The site on this target, an N-acetyltransferase domain-containing protein, asks an antibody to handle several kinds of chemistry at once. Basic side chains and leucines line one helical region, acidic residues lie around a short hydrophobic strand, and a proline-containing tail offers polar groups of its own.

Target sequence: MSDVRLEPVPGSDPGLTLALSASGLPIEDLGEPGRSFFRAVSSDGGTIGYAGIETCGDAVLLRSMVILPEHRGKSFGRSLIKETLKAVKESSAVFLATTTAAPFFESLGFVAVERADAPSAVLATRQLSGICPASATIMKLSNPPT

Starting antibody Fv: VH: DVQLQESGPSLVKPSQTLSLTCSVTGDSDSIGALSWIRKFPGNRLEYMGYVWFDGSAHYNPSLKSRISITRDTSKNQYYLDLNSVTTEDTATYYCANGIFSYWGQGTLVTVSA VL: DIVLTQSPATLSVTPGNSVSLSCRASQSIGRLLHWYQQKSHESPRLLIKYASKLMSGIPSRFRGRGRGTRFRLSINSVETEDFGMYFCQQLNEFPYTFGGGTKLEIK

The two are predicted to dock like this:
Amino acid sequence: MSDVRLEPVPGSDPGLTLALSASGLPIEDLGEPGRSFFRAVSSDGGTIGYAGIETCGDAVLLRSMVILPEHRGKSFGRSLIKETLKAVKESSAVFLATTTAAPFFESLGFVAVERADAPSAVLATRQLSGICPASATIMKLSNPPT
Amino acid sequence: DVQLQESGPSLVKPSQTLSLTCSVTGDSDSIGALSWIRKFPGNRLEYMGYVWFDGSAHYNPSLKSRISITRDTSKNQYYLDLNSVTTEDTATYYCANGIFSYWGQGTLVTVSA
Amino acid sequence: DIVLTQSPATLSVTPGNSVSLSCRASQSIGRLLHWYQQKSHESPRLLIKYASKLMSGIPSRFRGRGRGTRFRLSINSVETEDFGMYFCQQLNEFPYTFGGGTKLEIK
Repeated sequence: MSDVRLEPVPGSDPGLTLALSASGLPIEDLGEPGRSFFRAVSSDGGTIGYAGIETCGDAVLLRSMVILPEHRGKSFGRSLIKETLKAVKESSAVFLATTTAAPFFESLGFVAVERADAPSAVLATRQLSGICPASATIMKLSNPPT
Repeated sequence: DVQLQESGPSLVKPSQTLSLTCSVTGDSDSIGALSWIRKFPGNRLEYMGYVWFDGSAHYNPSLKSRISITRDTSKNQYYLDLNSVTTEDTATYYCANGIFSYWGQGTLVTVSA
Repeated sequence: DIVLTQSPATLSVTPGNSVSLSCRASQSIGRLLHWYQQKSHESPRLLIKYASKLMSGIPSRFRGRGRGTRFRLSINSVETEDFGMYFCQQLNEFPYTFGGGTKLEIK
């Protein structure tokens, strides 16, 4: 198992901003309220990537997820999602938007939803109302009840 | 690409435990969740439950007291145990990936005295 | 549990004609519905995900549509290879239930 732990970082963290920028991911709204960001650290102490969550009423938007290039292809992506979900308040409504990774998230139990079927609070986020391209796939985690 | 294959006994006696294995070959790291589904005589399908890549499992409430789904990542194998079977558990059992794009070929299990 | 009702139970058709199969959900499921084909002695084959998205390798004569509680699978110009069982499945809430199926058979 690829062990990863999350360390809180501010939206202004230089490592976060650099990693997102280098991966072509949005950085325009990192300082706004309702967001939490994390540095992902491997068991040997190295930074492997970053993740974020944004509160949207009763839903959560997973965002700003990146694995640094030197750590890709080592199953860290699944570990990053798992650890990020632990930081989410127990909720049946977890969303994300992706342009290229829909098959990966589907393998984890996310399902694609149309914008019309997403909560208004999720659609009103800066990510989905302006920052992400209209072609992005909105996905929902289809978890069973606990 | 991924291939799934079910294995186990084809005949089980009532009150015993039905135990099946799903073996994964190919890109086994692409399996994020593994589901078990069964098809009864008469073509009715039942979703039984799944195990997530972290080992947590979720079960159809209709089977909750009798079912266990587990995995062994070192062997790329997933297991179904169904306790206290009756003739009503006679079915073809399938494993499938979390997006249901890959299914095993199925294994018929008959529960009979 | 969400109940999916498929109709008709059996549909007889001459190859070359077109058909439409129905799946109705007991509550709204958005577009979270998959369609499967299952031929004798084979595993289910995912044809369409999310009500209308055709899987790679599936012929374009298959088309899915619908949202909410009413869904249809259409097959334009049925071919002999299309005969078999068709199932719908909802992914809106666990357990991810299936419909009772429609048997498509040669007339």

All structures and binding outcomes here are computer predictions, not measurements. Numbering runs sequentially along each chain and follows no antibody scheme. Each variant is made from the parent sequence, the best design up to that point.

The first variant changes heavy-chain tryptophan 52 to tyrosine, light-chain lysine 49 to histidine and light-chain phenylalanine 94 to tryptophan. On the target, the original tryptophan touches Leu85 and the Leu108 backbone, the lysine pairs with Glu106, and the phenylalanine rests on Pro144. The prediction for these mutations is greatly weakened binding. No reliable complex emerges, no single mutation can be blamed, and the parent sequence stands.

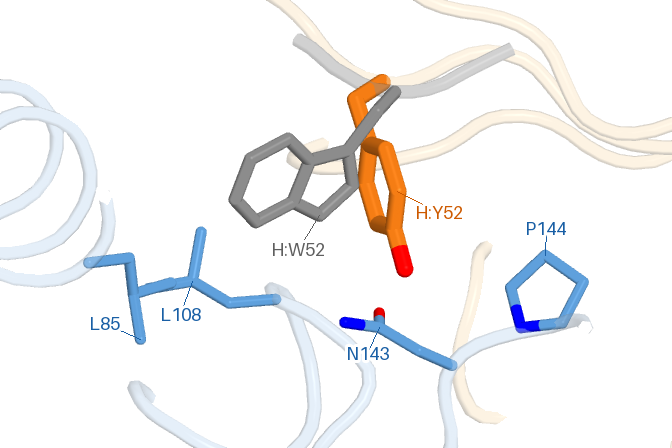
Heavy-chain tryptophan 52 to tyrosine is overlaid on the parent's pose, old side chain gray and new orange, with target Leu85, Leu108, Asn143 and Pro144 in blue. Only one of the repeated predictions is pictured each time, with dashes for its possible hydrogen bonds; the text goes by what most predictions agree on, which may be fewer bonds.

Heavy-chain glycine 98 to alanine alters a CDR-H3 residue that only grazes target Glu106. For this variant, predicted affinity rises sharply, and it becomes the parent sequence. The added methyl group sits against target Ser107, probably filling a small gap or steadying the loop. Elsewhere, light-chain Asn92 gains a hydrogen bond to target Lys140, while some packing on target Pro144 is lost.

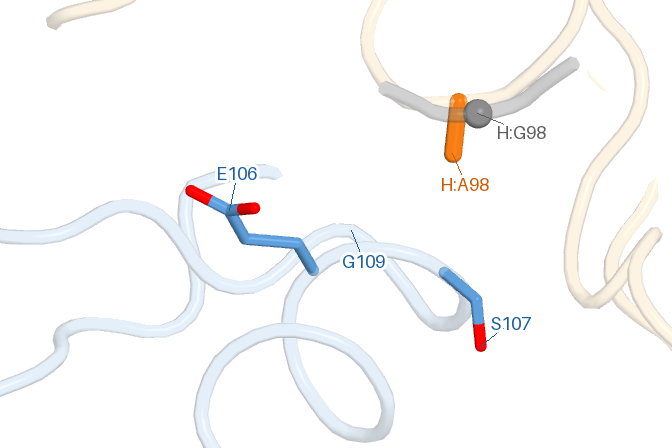
Heavy-chain glycine 98 to alanine is shown with target Glu106, Ser107 and Gly109.

In heavy-chain CDR-H2, serine 56 to aspartate is paired with histidine 58 to asparagine. The serine has no lasting contact, and the histidine brushes target Pro145. With both in place, predicted binding rises, and both are carried forward. The aspartate forms a salt bridge with target Lys82 and a hydrogen bond with Thr146, while the asparagine bonds to the target's Pro144 backbone. Charge pairing and a better-held tail may both contribute.

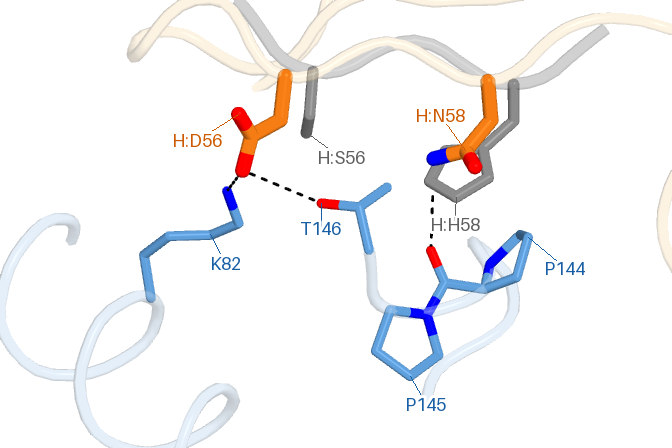
Heavy-chain serine 56 to aspartate and histidine 58 to asparagine are shown with target Lys82, Pro144, Pro145 and Thr146.

Heavy-chain glycine 32 to isoleucine comes with heavy-chain phenylalanine 53 to leucine. The glycine bonds backbone to backbone with target Ser107, and the ring lies against target Arg78, Lys82 and Leu108. These mutations leave predicted binding much weaker than the parent's. The pose is uncertain, but crowding at the glycine or loss of aromatic packing could be responsible.

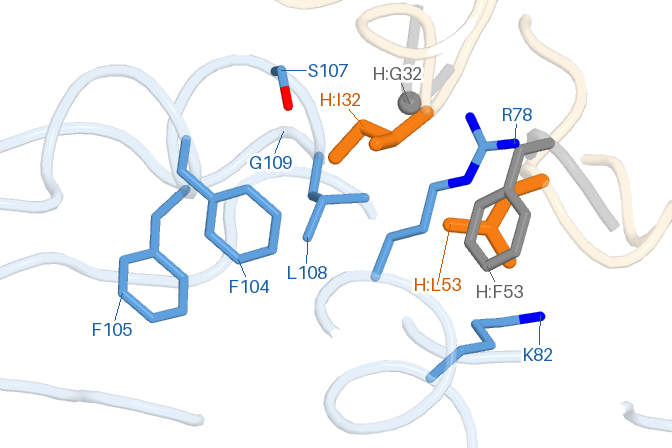
Heavy-chain glycine 32 to isoleucine and phenylalanine 53 to leucine are overlaid on the parent's pose near target Arg78, Lys82, Ser107 and Leu108.

The next variant combines heavy-chain tyrosine 50 to alanine with light-chain glycine 30 to methionine and tyrosine 96 to lysine. The tyrosines hydrogen-bond to the target's tail between Ser142 and Pro144, and the glycine skims target Asp117. For this variant, predicted affinity stays about level, so the parent is retained. Both tyrosine sites largely let go of the tail, but the methionine meets Asp117 and heavy-chain Tyr47 bonds to target Asn143, perhaps compensating.

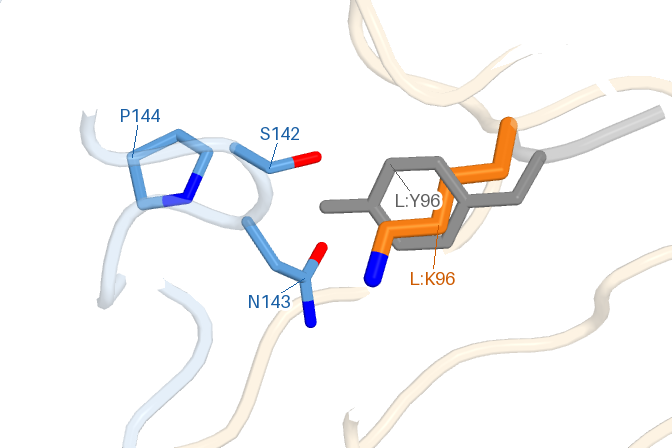
Light-chain tyrosine 96 to lysine is shown with target Ser142, Asn143 and Pro144.

Heavy-chain glycine 32 to valine and alanine 98 to serine, both at contacts with target Ser107, accompany light-chain tyrosine 50 to valine. That tyrosine covers target Glu106, Val111 and Ala112, hydrogen-bonding to the glutamate and the Ala112 backbone. With these in place, predicted binding falls steeply. No dependable pose results, and any of the mutations could be the cause.

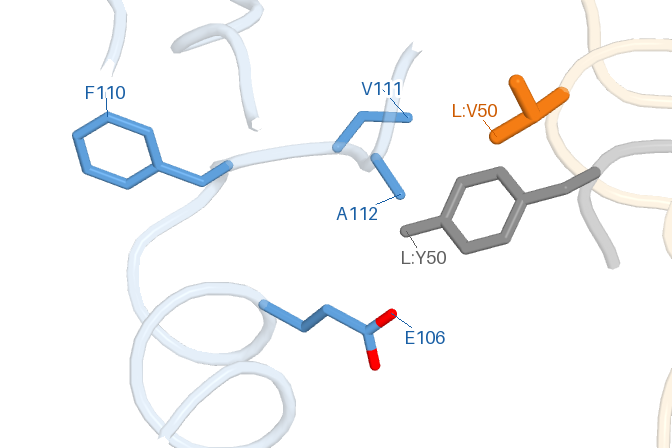
Light-chain tyrosine 50 to valine is shown with target Glu106, Phe110, Val111 and Ala112.

Heavy-chain serine 30 to asparagine is joined by light-chain leucine 32 to tyrosine and leucine 91 to threonine. The serine hardly reaches target Ser107, while both leucines lean on target Val111. The computed result is severely weakened binding. Disturbed packing around Val111 is plausible, though there is no trustworthy structure to confirm it.

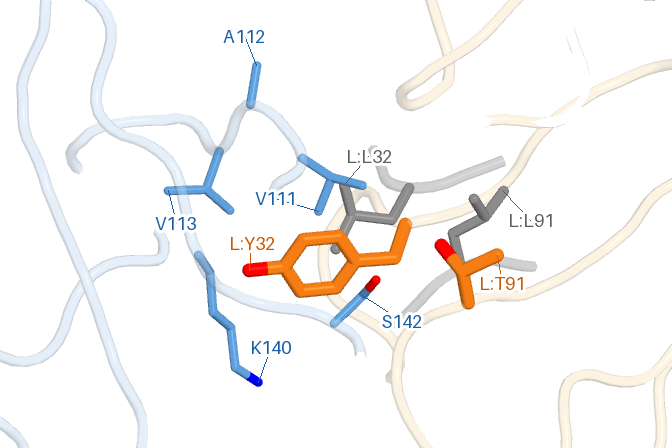
Light-chain leucine 32 to tyrosine and leucine 91 to threonine are shown with target Val111, Val113, Lys140 and Ser142.

Heavy-chain tyrosine 50 to phenylalanine is combined with light-chain tyrosine 96 to aspartate. The first tyrosine holds target Asn143 and Pro144, and the second bonds to target Ser142 and Asn143. For this variant, predicted affinity holds roughly level, and the parent stays. The phenylalanine still rests on Asn143, while the aspartate makes no lasting contact, so the hydrogen bonds from these tyrosines appear dispensable.

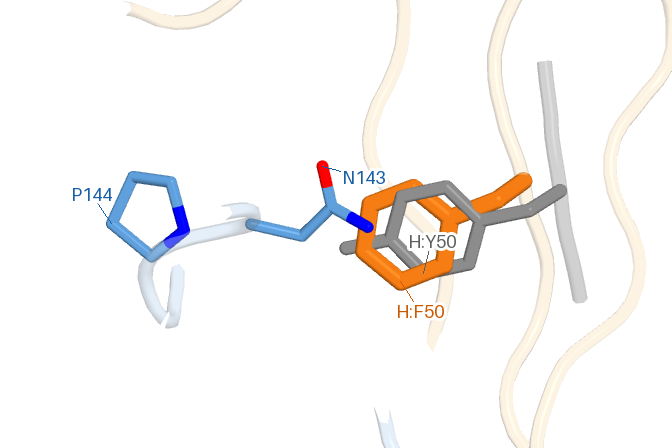
Heavy-chain tyrosine 50 to phenylalanine is shown with target Asn143 and Pro144.

Light-chain leucine 91 to serine changes a CDR-L3 residue whose side chain touches target Val111 and whose backbone bonds to target Ser142. With serine in place, predicted binding is about the same, and the mutation is not kept. Serine preserves the backbone bond and gives up the packing, suggesting that the leucine side chain adds little.

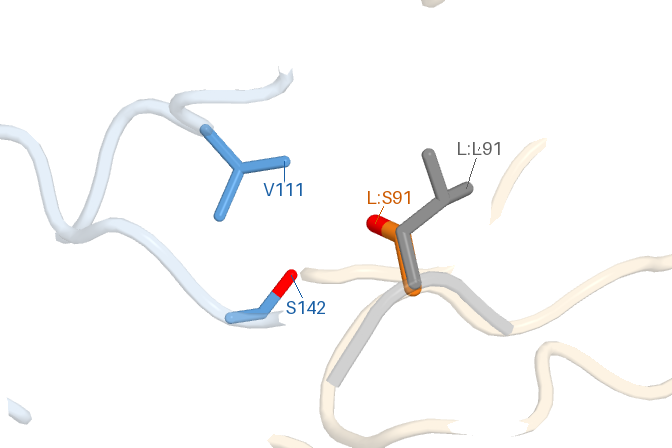
Light-chain leucine 91 to serine is shown with target Val111 and Ser142.

Light-chain leucine 32 to tyrosine now appears alone, at a CDR-L1 position that lies against target Val111 and Val113. The prediction is much weaker binding than the parent's, enough to account for the earlier loss with this mutation. The tyrosine still meets both valines and reaches target Lys140, but light-chain Leu91 leaves Val111 and light-chain Asn92 loses its backbone bond to Lys140. The larger ring probably crowds its neighbors.

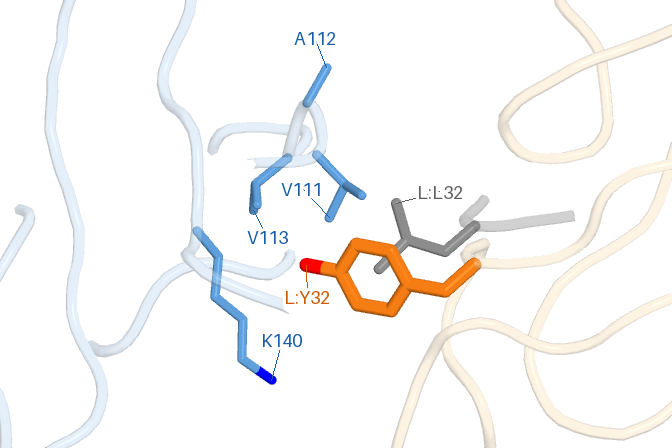
Light-chain leucine 32 to tyrosine is shown with target Val111, Ala112, Val113 and Lys140.

Heavy-chain phenylalanine 53 to threonine comes with light-chain phenylalanine 94 to tyrosine and tyrosine 96 to leucine. The heavy-chain ring covers target Arg78, Lys82 and Leu108, while the light-chain pair contacts the tail. For this variant, predicted affinity falls. Threonine only grazes Lys82, and heavy-chain Asp56 loses its salt bridge to that lysine. The new tyrosine sits on target Asn143, and the leucine has no stable contact. Since other replacements at light-chain 96 are tolerated, the loosened hold on the helix is the likelier cause.

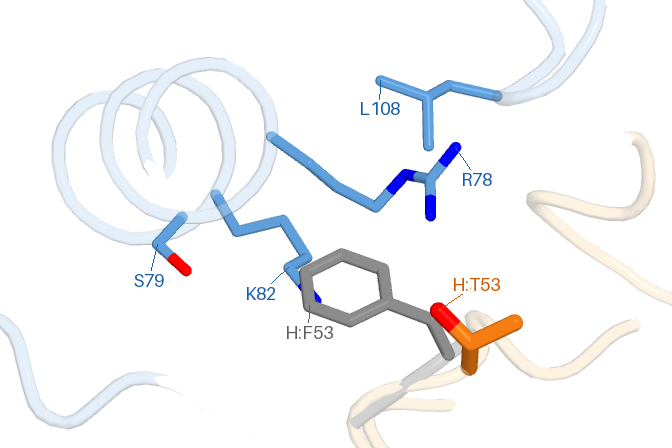
Heavy-chain phenylalanine 53 to threonine is shown with target Arg78, Ser79, Lys82 and Leu108.

Heavy-chain glycine 32 to valine is next made by itself, where the CDR-H1 backbone bonds to that of target Ser107. With valine in place, predicted binding drops sharply, and the complex has no well-defined pose. Every variant with a branched side chain here fares similarly, suggesting that this close approach depends on glycine's small size or backbone flexibility.

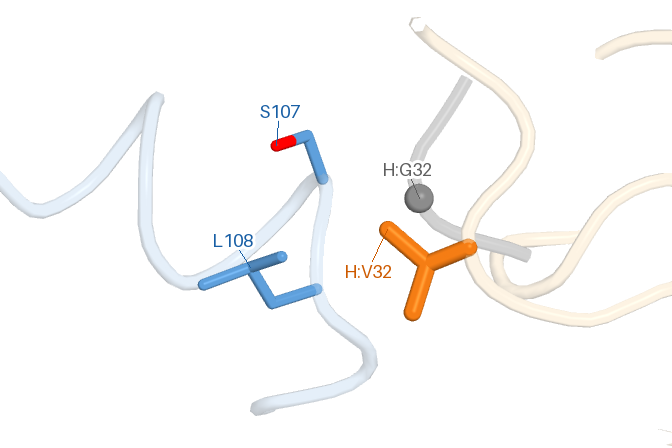
Heavy-chain glycine 32 to valine is shown with target Ser107 and Leu108.

Heavy-chain isoleucine 31 to aspartate and tryptophan 52 to valine accompany light-chain tyrosine 96 to alanine. On the target, the isoleucine skims Arg78, the tryptophan spans Lys82, Leu85, Leu108 and Leu141, and the tyrosine bonds to Ser142 and Asn143. These mutations are predicted to weaken binding greatly, and no reliable structure results. Valine is probably too small to cover the leucine patch, although its effect is not isolated.

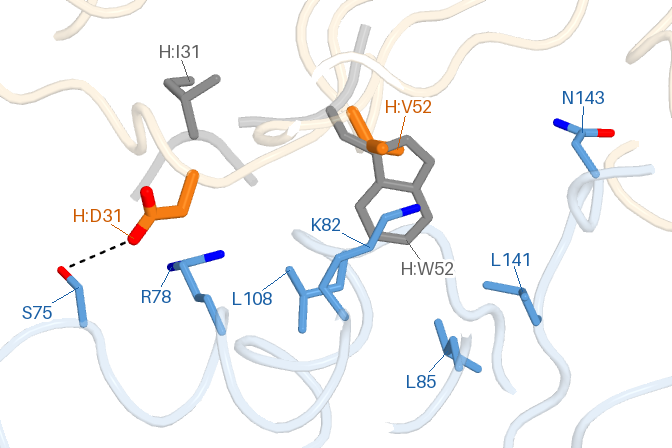
Heavy-chain tryptophan 52 to valine and isoleucine 31 to aspartate are shown with target Arg78, Lys82, Leu85, Leu108 and Leu141.

Heavy-chain tyrosine 50 to leucine joins light-chain lysine 49 to arginine and asparagine 92 to tyrosine. The original residues engage, respectively, the target's tail, Glu106 and Lys140. For this variant, predicted affinity stays about level, and the parent is retained. Leucine still touches target Asn143, arginine keeps the salt bridge to Glu106, and tyrosine keeps the backbone bond to Lys140. These preserved contacts may explain why so little changes.

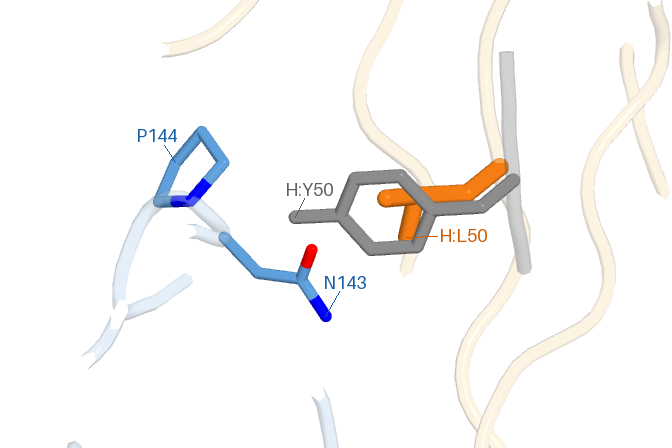
Heavy-chain tyrosine 50 to leucine is shown with target Asn143 and Pro144.

Heavy-chain alanine 33 to valine comes with light-chain glycine 30 to lysine and glutamate 93 to serine. The alanine shares a backbone bond with target Ser107, the glycine brushes target Asp117, and the glutamate has no persistent contact. With these in place, predicted binding rises, and all three enter the parent sequence. Valine keeps the backbone bond and reaches target Leu108. The lysine lies against Asp117, though also near the like charge of target Lys140, and the serine stays out of contact. Added hydrophobic packing and a more positive light chain facing acidic residues may both help.

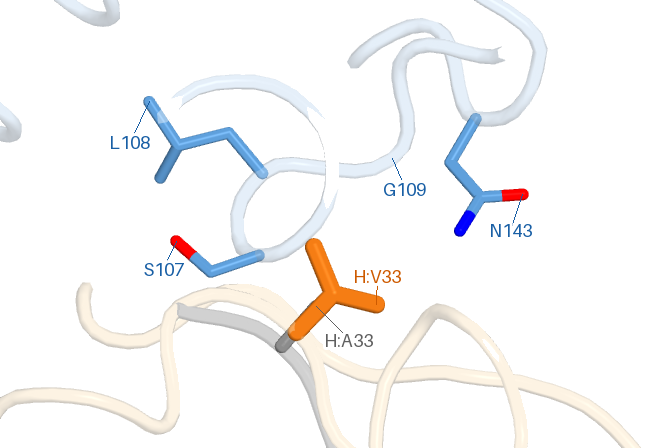
Heavy-chain alanine 33 to valine is shown with target Ser107, Leu108, Gly109 and Asn143.

Heavy-chain alanine 57 to serine and isoleucine 99 to glycine are combined with light-chain arginine 31 to lysine. On the target, the alanine's backbone bonds to Thr146, the isoleucine rests on Glu106, and the arginine pairs with Glu114. The prediction is essentially unchanged binding, so the parent stands. Lysine preserves the salt bridge, while both heavy-chain contacts fade, perhaps offset by new contacts from light-chain Phe94 and Tyr96 to the tail.

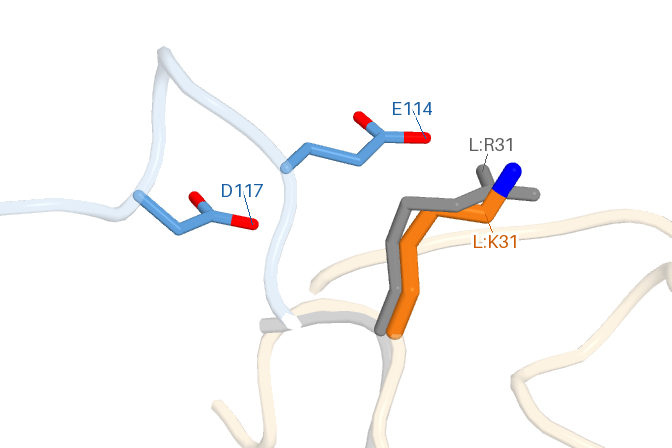
Light-chain arginine 31 to lysine is shown with target Glu114 and Asp117.

The best design overall carries heavy-chain Val33, Asp56, Asn58 and Ala98 with light-chain Lys30 and Ser93. It is predicted to bind far better than the starting antibody, with a confidently modelled interface.

Final antibody Fv: VH: DVQLQESGPSLVKPSQTLSLTCSVTGDSDSIGVLSWIRKFPGNRLEYMGYVWFDGDANYNPSLKSRISITRDTSKNQYYLDLNSVTTEDTATYYCANAIFSYWGQGTLVTVSA VL: DIVLTQSPATLSVTPGNSVSLSCRASQSIKRLLHWYQQKSHESPRLLIKYASKLMSGIPSRFRGRGRGTRFRLSINSVETEDFGMYFCQQLNSFPYTFGGGTKLEIK

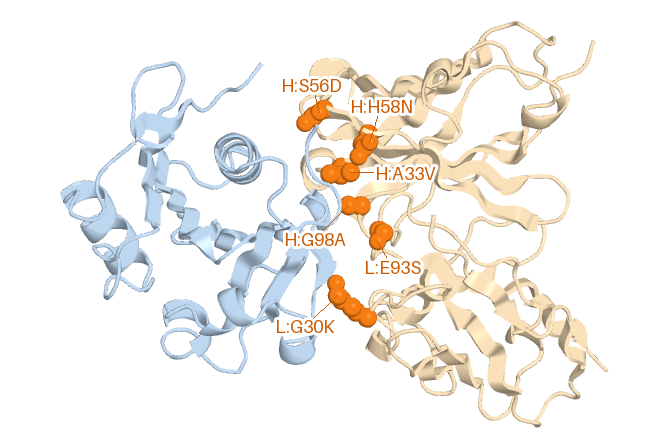
The whole final complex is shown with the target pale blue, the antibody pale orange and the side chains that differ from the start as orange spheres.

For this target, the predictions favor a close heavy-chain fit around target Ser107 and Leu108, with glycine at 32, alanine at 98 and a small hydrophobic residue such as valine at 33. They also favor aromatic heavy-chain Trp52 and Phe53 over the helical region and an aspartate at heavy-chain 56 beside target Lys82, although the evidence for these and for Val33 comes from combined mutations. On the light chain, the favored design has Leu32 and Tyr50 on the strand around target Val111, and basic side chains facing target Glu106, Glu114 and Asp117. Either lysine or arginine appears to serve at light-chain 31 and 49, and heavy-chain 50 and light-chain 91 and 96 can accept quite different side chains. The predictions argue against a branched residue at heavy-chain 32 or a tyrosine at light-chain 32 and, less certainly, against shrinking the aromatic side chains at heavy-chain 52 and 53.